User: A loop methionine next to a cysteine marks this site on the PrcB C-terminal domain from Noviherbaspirillum humi.

The target is: MPSNSSFQASQSLSGTAPVQSLPFETLDRSSYSGVEQPLLTVVRDQNGWSDLWRVHTRLITPAPSQPSVDLARQMVIGVFAGTKPNGCHGIQVREITLDQGVMTVRYQEETPGPQSMCAQALTAPSHLITTAAFAGEVRFLKQP

The starting binder is: DDEILEQIEDHLRDLRRVMRNDRRLQELVREAERARGDRRRMRRALERLIRELERLAPNDNNARFFYEHLRRLYRRYFGQ

Structure prediction before any mutation:
């Protein structure tokens, strides 16, 4: 029985631990956001969340109910593509990781190829998610 | 009411073009188009179409677009 296995298990507890992937849940995903410019945002208090929801849903009558978020334990992350020319565009959060005190939100923005068949209307893709509250630095990284 | 119906029909035409390789969606769109002038038949056809679009929406940006718009128009036209 090689003793290296137990020693290697000890070393896995060192400062070389793997990057943590954090869970998140979708609050809303829409192609029709009222946020017309690209925006990457973290919201940590109720006033900020209510303000973002109001702008986000301003084009929808009657306004959809704001999702409840316990902002003492959670925060909201929003990724907004801004206004796009057709329905093939999309945006979504793919992964949230925490590494050395920095949270990285990885998101993907989908754009059509030249031959795509697309709904012929202006859109504004958005993805709003909730995750555990984190007071430290949050970075956004656009995936290819 | 006639303006809402026209918008529904415009979206059906666009959906047929955009999602032309989805056999089930094509059948559902054609049924809704054939239901013109028959309100009860139109309601049933649109409900089936919207349900299928809802199923596709998580993984298809076009389907999500048509789901959002047709569902709103359905509610306005049928008094929901």
């Amino acid at each position: 029985m090689p003793s290296n296995s137990s020693f290697q298990a000890s070393q896995s507890l060192s400062g070389t631990a793997p990057v943590q992937s954090l869970p998140f849940e979708t609050l809303d995903r829409s192609s029709y956001s009222g946020v017309e410019q690209p925006l990457l945002t973290v919201v940590r208090d109720q006033n900020g969340w209510s303000d973002l929801w109001r702008v986000h849903t301003r084009l929808i009558t009657p306004a959809p109910s704001q999702p409840s978020v316990d902002l003492a334990r959670q925060m909201v992350i929003g990724v907004f593509a801004g206004t796009k020319p057709n329905g093939c565009h999309g945006i979504q959060v793919r992964e949230i990781t925490l590494d050395q005190g920095v949270m990285t939100v990885r998101y993907q923005e989908e754009t059509p190829g030249p031959q795509s068949m697309c709904a012929q209307a202006l859109t504004a893709p958005s993805h709003l998610i909730t995750t555990a509250a984190f007071a430290g630095e949050v970075r956004f990284l656009k995936q290819p | 009411d006639d303006e809402i119906l026209e918008q529904i029909e415009d979206h059906l035409r666009d959906l047929r073009r955009v999602m032309r390789n989805d056999r089930r969606l094509q059948e559902l769109v054609r049924e809704a188009e054939r239901a013109r002038g028959d309100r009860r038949r139109m309601r049933r056809a649109l409900e089936r179409l919207i349900r299928e679009l809802e199923r596709l929406a998580p993984n298809d940006n076009n389907a999500r677009f048509f789901y959002e718009h047709l569902r709103r128009l359905y509610r306005r036209y049928f008094g929901q």

How should I read your answers?

Model: As predictions: every structure and outcome is computed, and none is measured. Each round mutates the parent sequence, the best binder so far.

User: First comes phenylalanine 65 to isoleucine. In the binder's fourth helix, Phe65 rests on target Ala119, Ala121 and Thr123. Is binding preserved?

Model: No, predicted binding is reduced, with no reliable pose. A flat ring probably covers these small side chains better than branched isoleucine does.

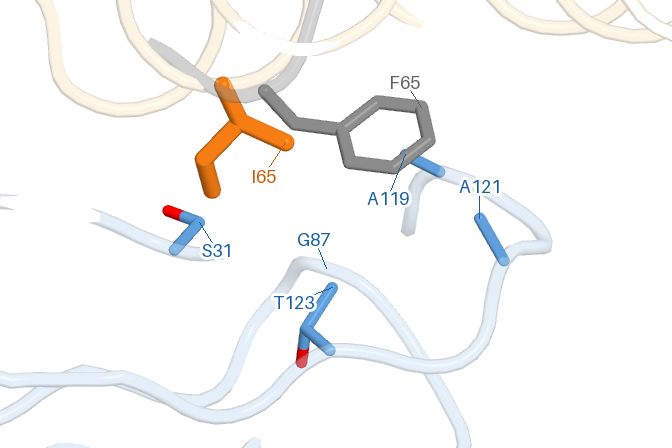
Phenylalanine 65 to isoleucine, old side chain gray and new orange, with target Ala119, Ala121 and Thr123 in blue. In every panel, a dashed line is a polar contact in that particular model; the text follows the consensus of the predictions, so the two can differ.

User: Asn61, in the same helix, packs against target Cys88 and His89 and hydrogen-bonds to Glu110 and the Cys88 backbone. Would asparagine 61 to phenylalanine make the binder better?

Model: Probably not; it looks worse, and its placement is uncertain. Phenylalanine is bulkier and cannot make those side-chain hydrogen bonds.

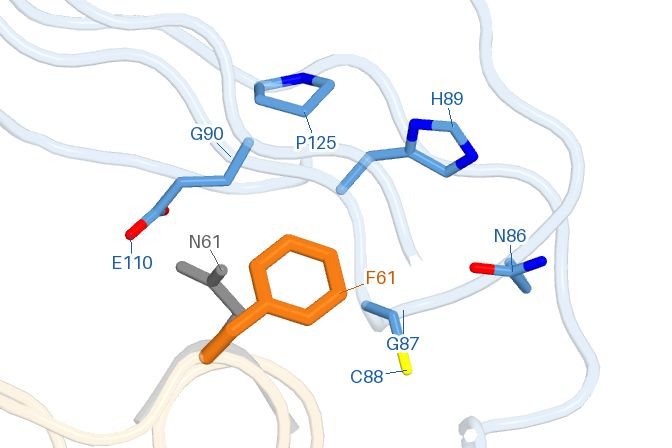
Asparagine 61 to phenylalanine, near target Cys88, His89 and Glu110.

User: Judge aspartate 14 to glutamate, in the first helix, where Asp14 hydrogen-bonds to the target's Gln120 backbone. Does binding drop?

Model: No, predicted binding climbs. Glu14 makes the same bond, perhaps more comfortably with its longer reach. It joins the parent sequence.

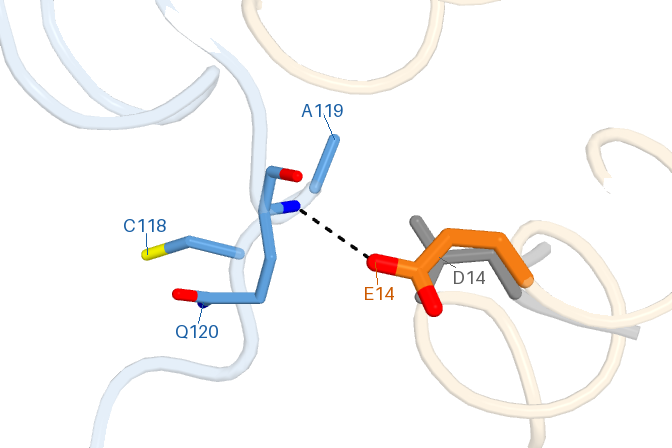
Aspartate 14 to glutamate, near target Gln120.

User: Binder loop residue Arg20 lies against target Met117. Should arginine 20 to proline bind worse than the parent sequence?

Model: Yes, it is predicted to be worse, without a dependable pose. Proline may lose the reach to Met117 or distort the loop.

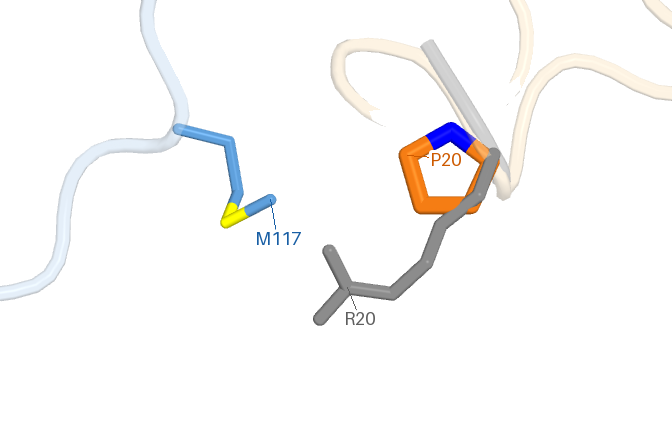
Arginine 20 to proline, near target Met117.

User: Next are arginine 17 to tyrosine, alanine 32 to leucine and asparagine 61 to arginine. Asn61 meets target Cys88, His89 and Glu110; Arg17 touches Met117 and bonds to the Cys118 backbone; Ala32, in the second helix, has no steady partner. Is binding preserved?

Model: No, predicted binding is greatly reduced, and no clear pose emerges. Two hydrogen-bonding positions change together, so neither can be singled out.

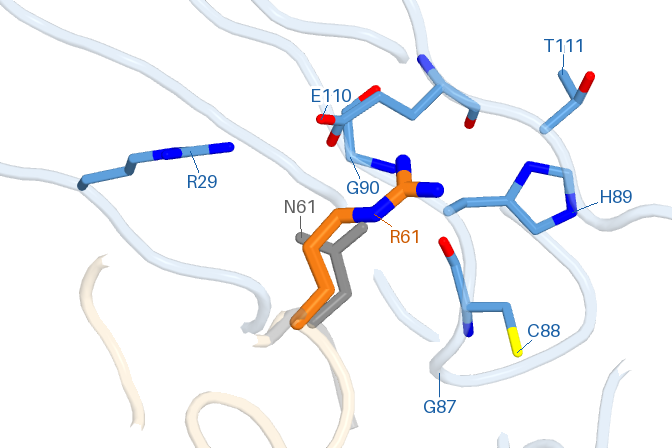
Asparagine 61 to arginine, near target Cys88, His89 and Glu110.

User: Would tyrosine 74 to glutamate help? Tyr74, in the fourth helix, has no lasting target contact.

Model: Probably not; it looks unchanged. Glu74 also stays off the target, which likely explains the tolerance. Tyr74 stays.

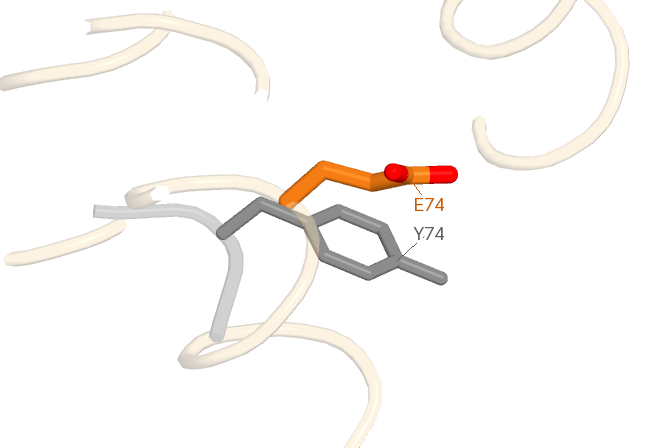
Tyrosine 74 to glutamate, with no target residue close enough to draw.

User: Judge proline 58 to aspartate, arginine 64 to glutamine and glutamate 68 to valine together. Loop residue Pro58 grazes target Arg29, Arg64 packs against it, and Glu68 hydrogen-bonds to target Ser30 and Ser31. Does binding drop?

Model: Yes, predicted binding drops sharply, leaving the pose in doubt. Valine cannot bond to the serines, though the other mutations may contribute.

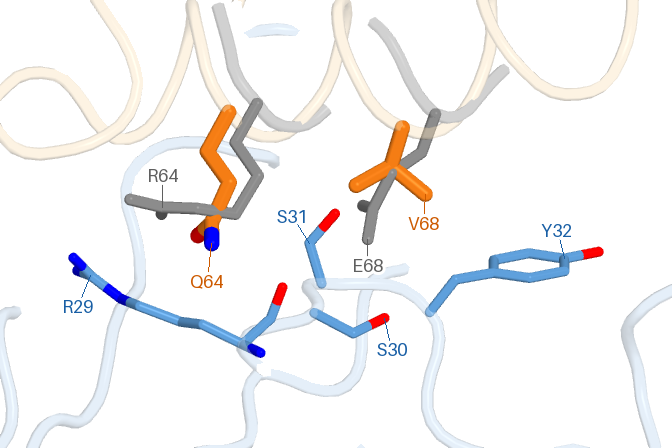
Glutamate 68 to valine and arginine 64 to glutamine, near target Arg29, Ser30 and Ser31.

User: Arg64 puts a positive charge beside the target's positive Arg29. Should arginine 64 to serine alone bind worse?

Model: Yes, it is expected to bind worse, with no settled pose. The long side chain's packing may outweigh the repulsion.

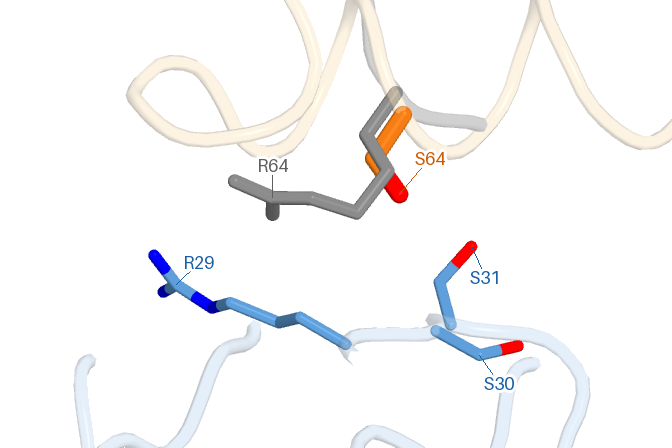
Arginine 64 to serine, near target Arg29 and Ser30.

User: Now come arginine 17 to asparagine, asparagine 62 to aspartate and arginine 72 to asparagine. Arg17 meets target Met117 and Cys118, Asn62 bonds to the Met117 and Ala119 backbones, and Arg72 touches target Tyr32. Is binding preserved?

Model: No, it is predicted to be much weaker, with no trustworthy placement. Aspartate cannot donate hydrogen bonds as asparagine does, a plausible cause that this combination doesn't isolate.

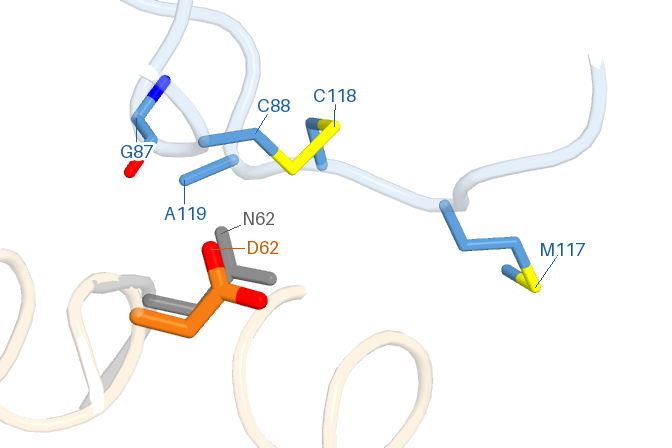
Asparagine 62 to aspartate, near target Met117, Cys118 and Ala119.

User: Would glutamate 14 to aspartate, arginine 17 to tyrosine and arginine 20 to proline improve things? The old residues line the target stretch from Met117 to Gln120.

Model: Probably not; it looks far worse, with no convincing pose. Asp14 and Pro20 are each disfavored alone, so Tyr17's share is unknown.

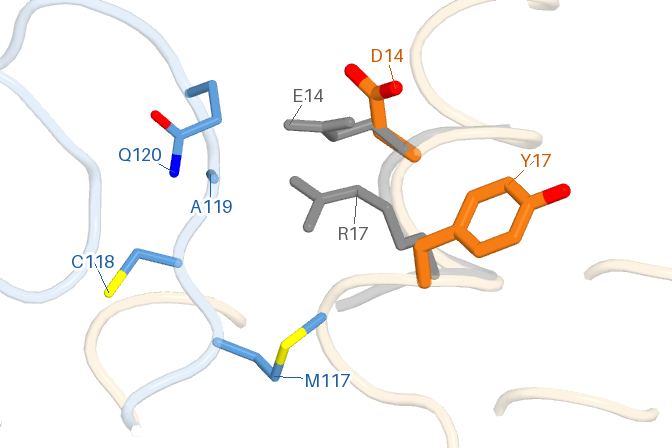
Arginine 17 to tyrosine and glutamate 14 to aspartate, near target Met117, Cys118 and Gln120.

User: Judge leucine 15 to valine. Leu15, in the first helix, makes no steady target contact. Does binding drop?

Model: No, it climbs in the prediction. Val15 has no steady contact either, so the contacts don't explain the gain. It joins Glu14 in the parent sequence.

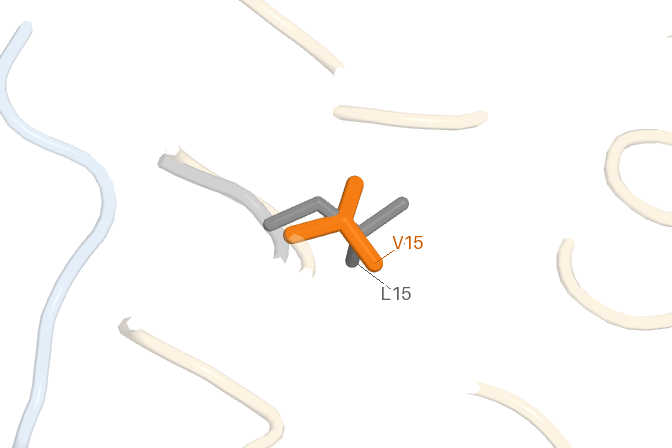
Leucine 15 to valine, with no target residue close enough to draw.

User: Consider glutamate 3 to tyrosine, asparagine 61 to arginine and arginine 72 to tyrosine. Glu3 has no regular target partner, Asn61 still meets Cys88, His89 and Glu110, and Arg72 now touches target Ile60. Should this bind worse?

Model: Yes, far worse by prediction, and the pose is unresolved. Arginine could in principle pair with Glu110, but may be too long here; the tyrosines cloud that inference.

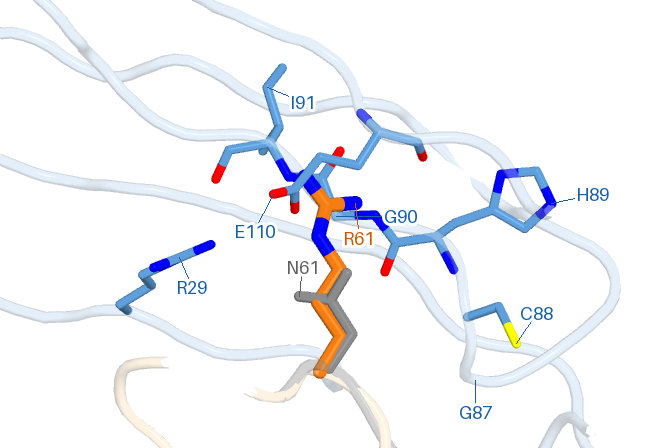
Asparagine 61 to arginine, near target Cys88, His89 and Glu110.

User: Asparagine 61 to histidine keeps a polar group at the position facing target Cys88, His89 and Glu110. Is binding preserved?

Model: No, predicted binding falls steeply, with no reliable placement. Polarity alone seems insufficient: this spot probably needs the small amide's size and geometry.

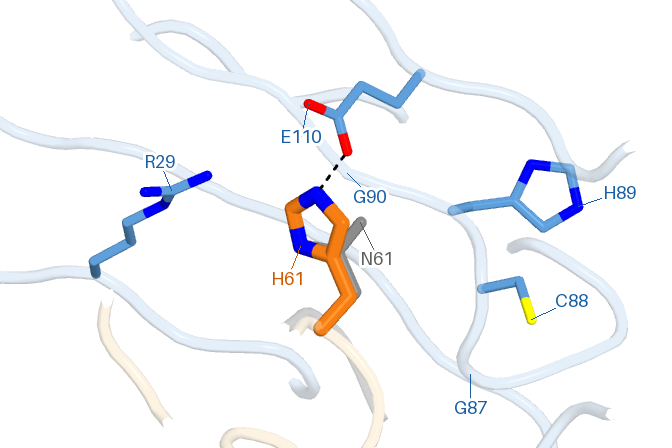
Asparagine 61 to histidine, near target Cys88, His89 and Glu110.

User: Would aspartate 1 to serine, histidine 11 to glutamine and methionine 19 to phenylalanine make the binder better? These sit in and around the first helix, none steadily touching the target.

Model: Probably, yes; it looks far better, and all three enter the parent sequence. The new residues make no steady contact either. Elsewhere, binder Asn62 gains packing on target Cys88, while Glu68 loses its bond to the Ser31 side chain. The binder may settle differently, but no single mutation can take the credit.

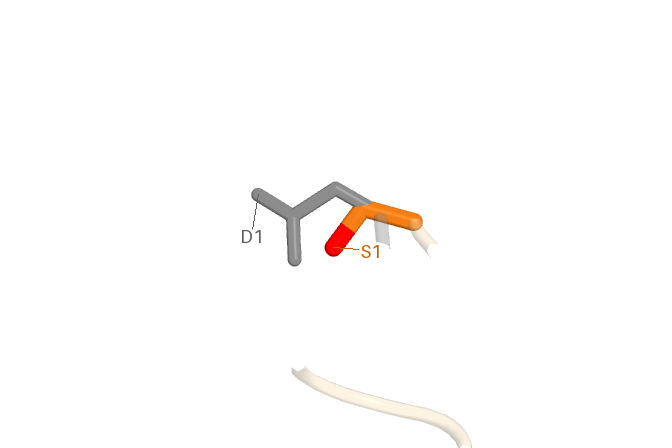
Aspartate 1 to serine, with no target residue close enough to draw.

User: Judge asparagine 21 to glutamate, at a binder loop position with no lasting target contact. Does binding drop?

Model: No, predicted binding holds steady. Glu21 finds no partner, so the added charge seems to matter little. Asn21 stays.

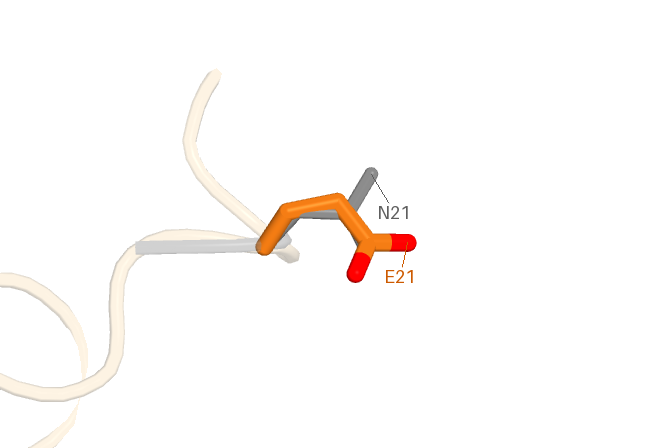
Asparagine 21 to glutamate, with no target residue close enough to draw.

User: Phe65 now covers target Ser31 as well as Ala119, Ala121 and Thr123. Should phenylalanine 65 to arginine bind worse?

Model: Yes, it is expected to be far worse, with an uncertain pose. Like isoleucine, arginine lacks the aromatic ring, and it also brings charge to an uncharged patch.

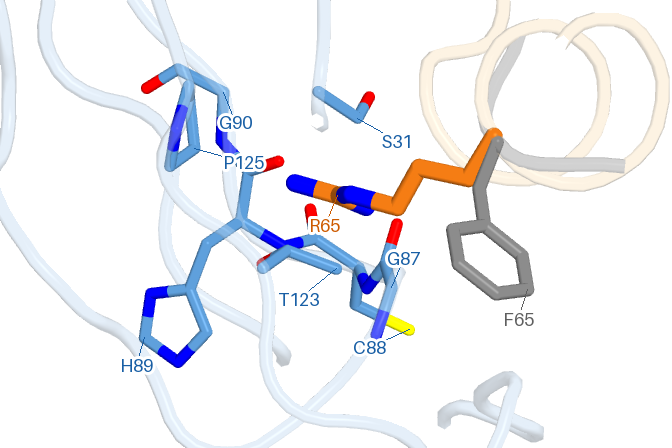
Phenylalanine 65 to arginine, near target Ser31 and Thr123.

User: Take valine 18 to isoleucine, asparagine 61 to arginine and arginine 72 to tyrosine. Val18 packs on target Met117 and Cys118, Asn61 has its usual partners, and Arg72 touches Tyr32. Is binding preserved?

Model: No, predicted binding is greatly reduced, without a clear pose. Losing Asn61 is the likeliest cause given its single mutations, so little can be said about Ile18.

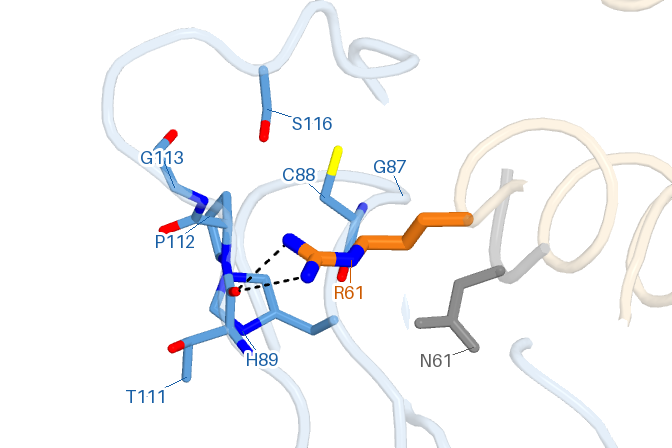
Asparagine 61 to arginine, near target Gly87, Cys88 and His89.

User: Would arginine 72 to alanine help, given that Arg72 leans on target Tyr32?

Model: Probably not; it looks unchanged. Ala72 loses the contact, which suggests that it contributes little. Arg72 stays.

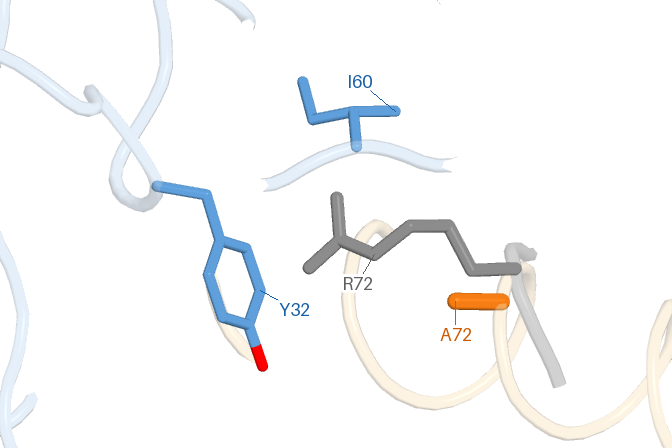
Arginine 72 to alanine, near target Tyr32 and Ile60.

User: Which design comes out best, and what does this target want?

Model: The best carries Ser1, Gln11, Glu14, Val15 and Phe19. It has a confidently modelled interface and is predicted to bind far better than the start.

Its sequence is: SDEILEQIEDQLREVRRVFRNDRRLQELVREAERARGDRRRMRRALERLIRELERLAPNDNNARFFYEHLRRLYRRYFGQ

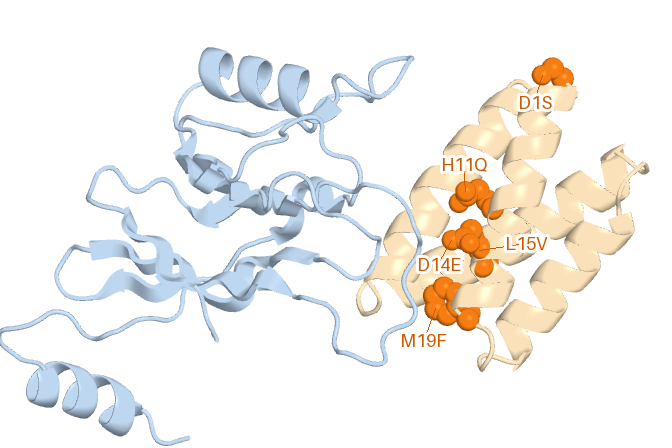
The final complex, target pale blue and binder pale orange, with side chains that differ from the start as orange spheres.

The predictions favor keeping the binder's fourth helix anchored: Asn61's small amide at target Cys88 and Glu110, Phe65's ring over Ala119, Ala121 and Thr123, and Arg64's long chain against Arg29. Binder Asn62 and Glu68 supply hydrogen bonds to the target's Met117 loop and its serines, though neither is tested alone.

Along the target's Met117 to Gln120 stretch, they favor glutamate over aspartate at binder position 14 and arginine over proline at 20. Arg17 and Val18 also pack there, but change only in combinations. Away from direct contact, Val15 and the group of Ser1, Gln11 and Phe19 are favored, while positions 21, 72 and 74 each tolerate the single mutation tried.

The changes they disfavor are larger side chains at 61, loss of the ring at 65, a short serine at 64 and proline at 20.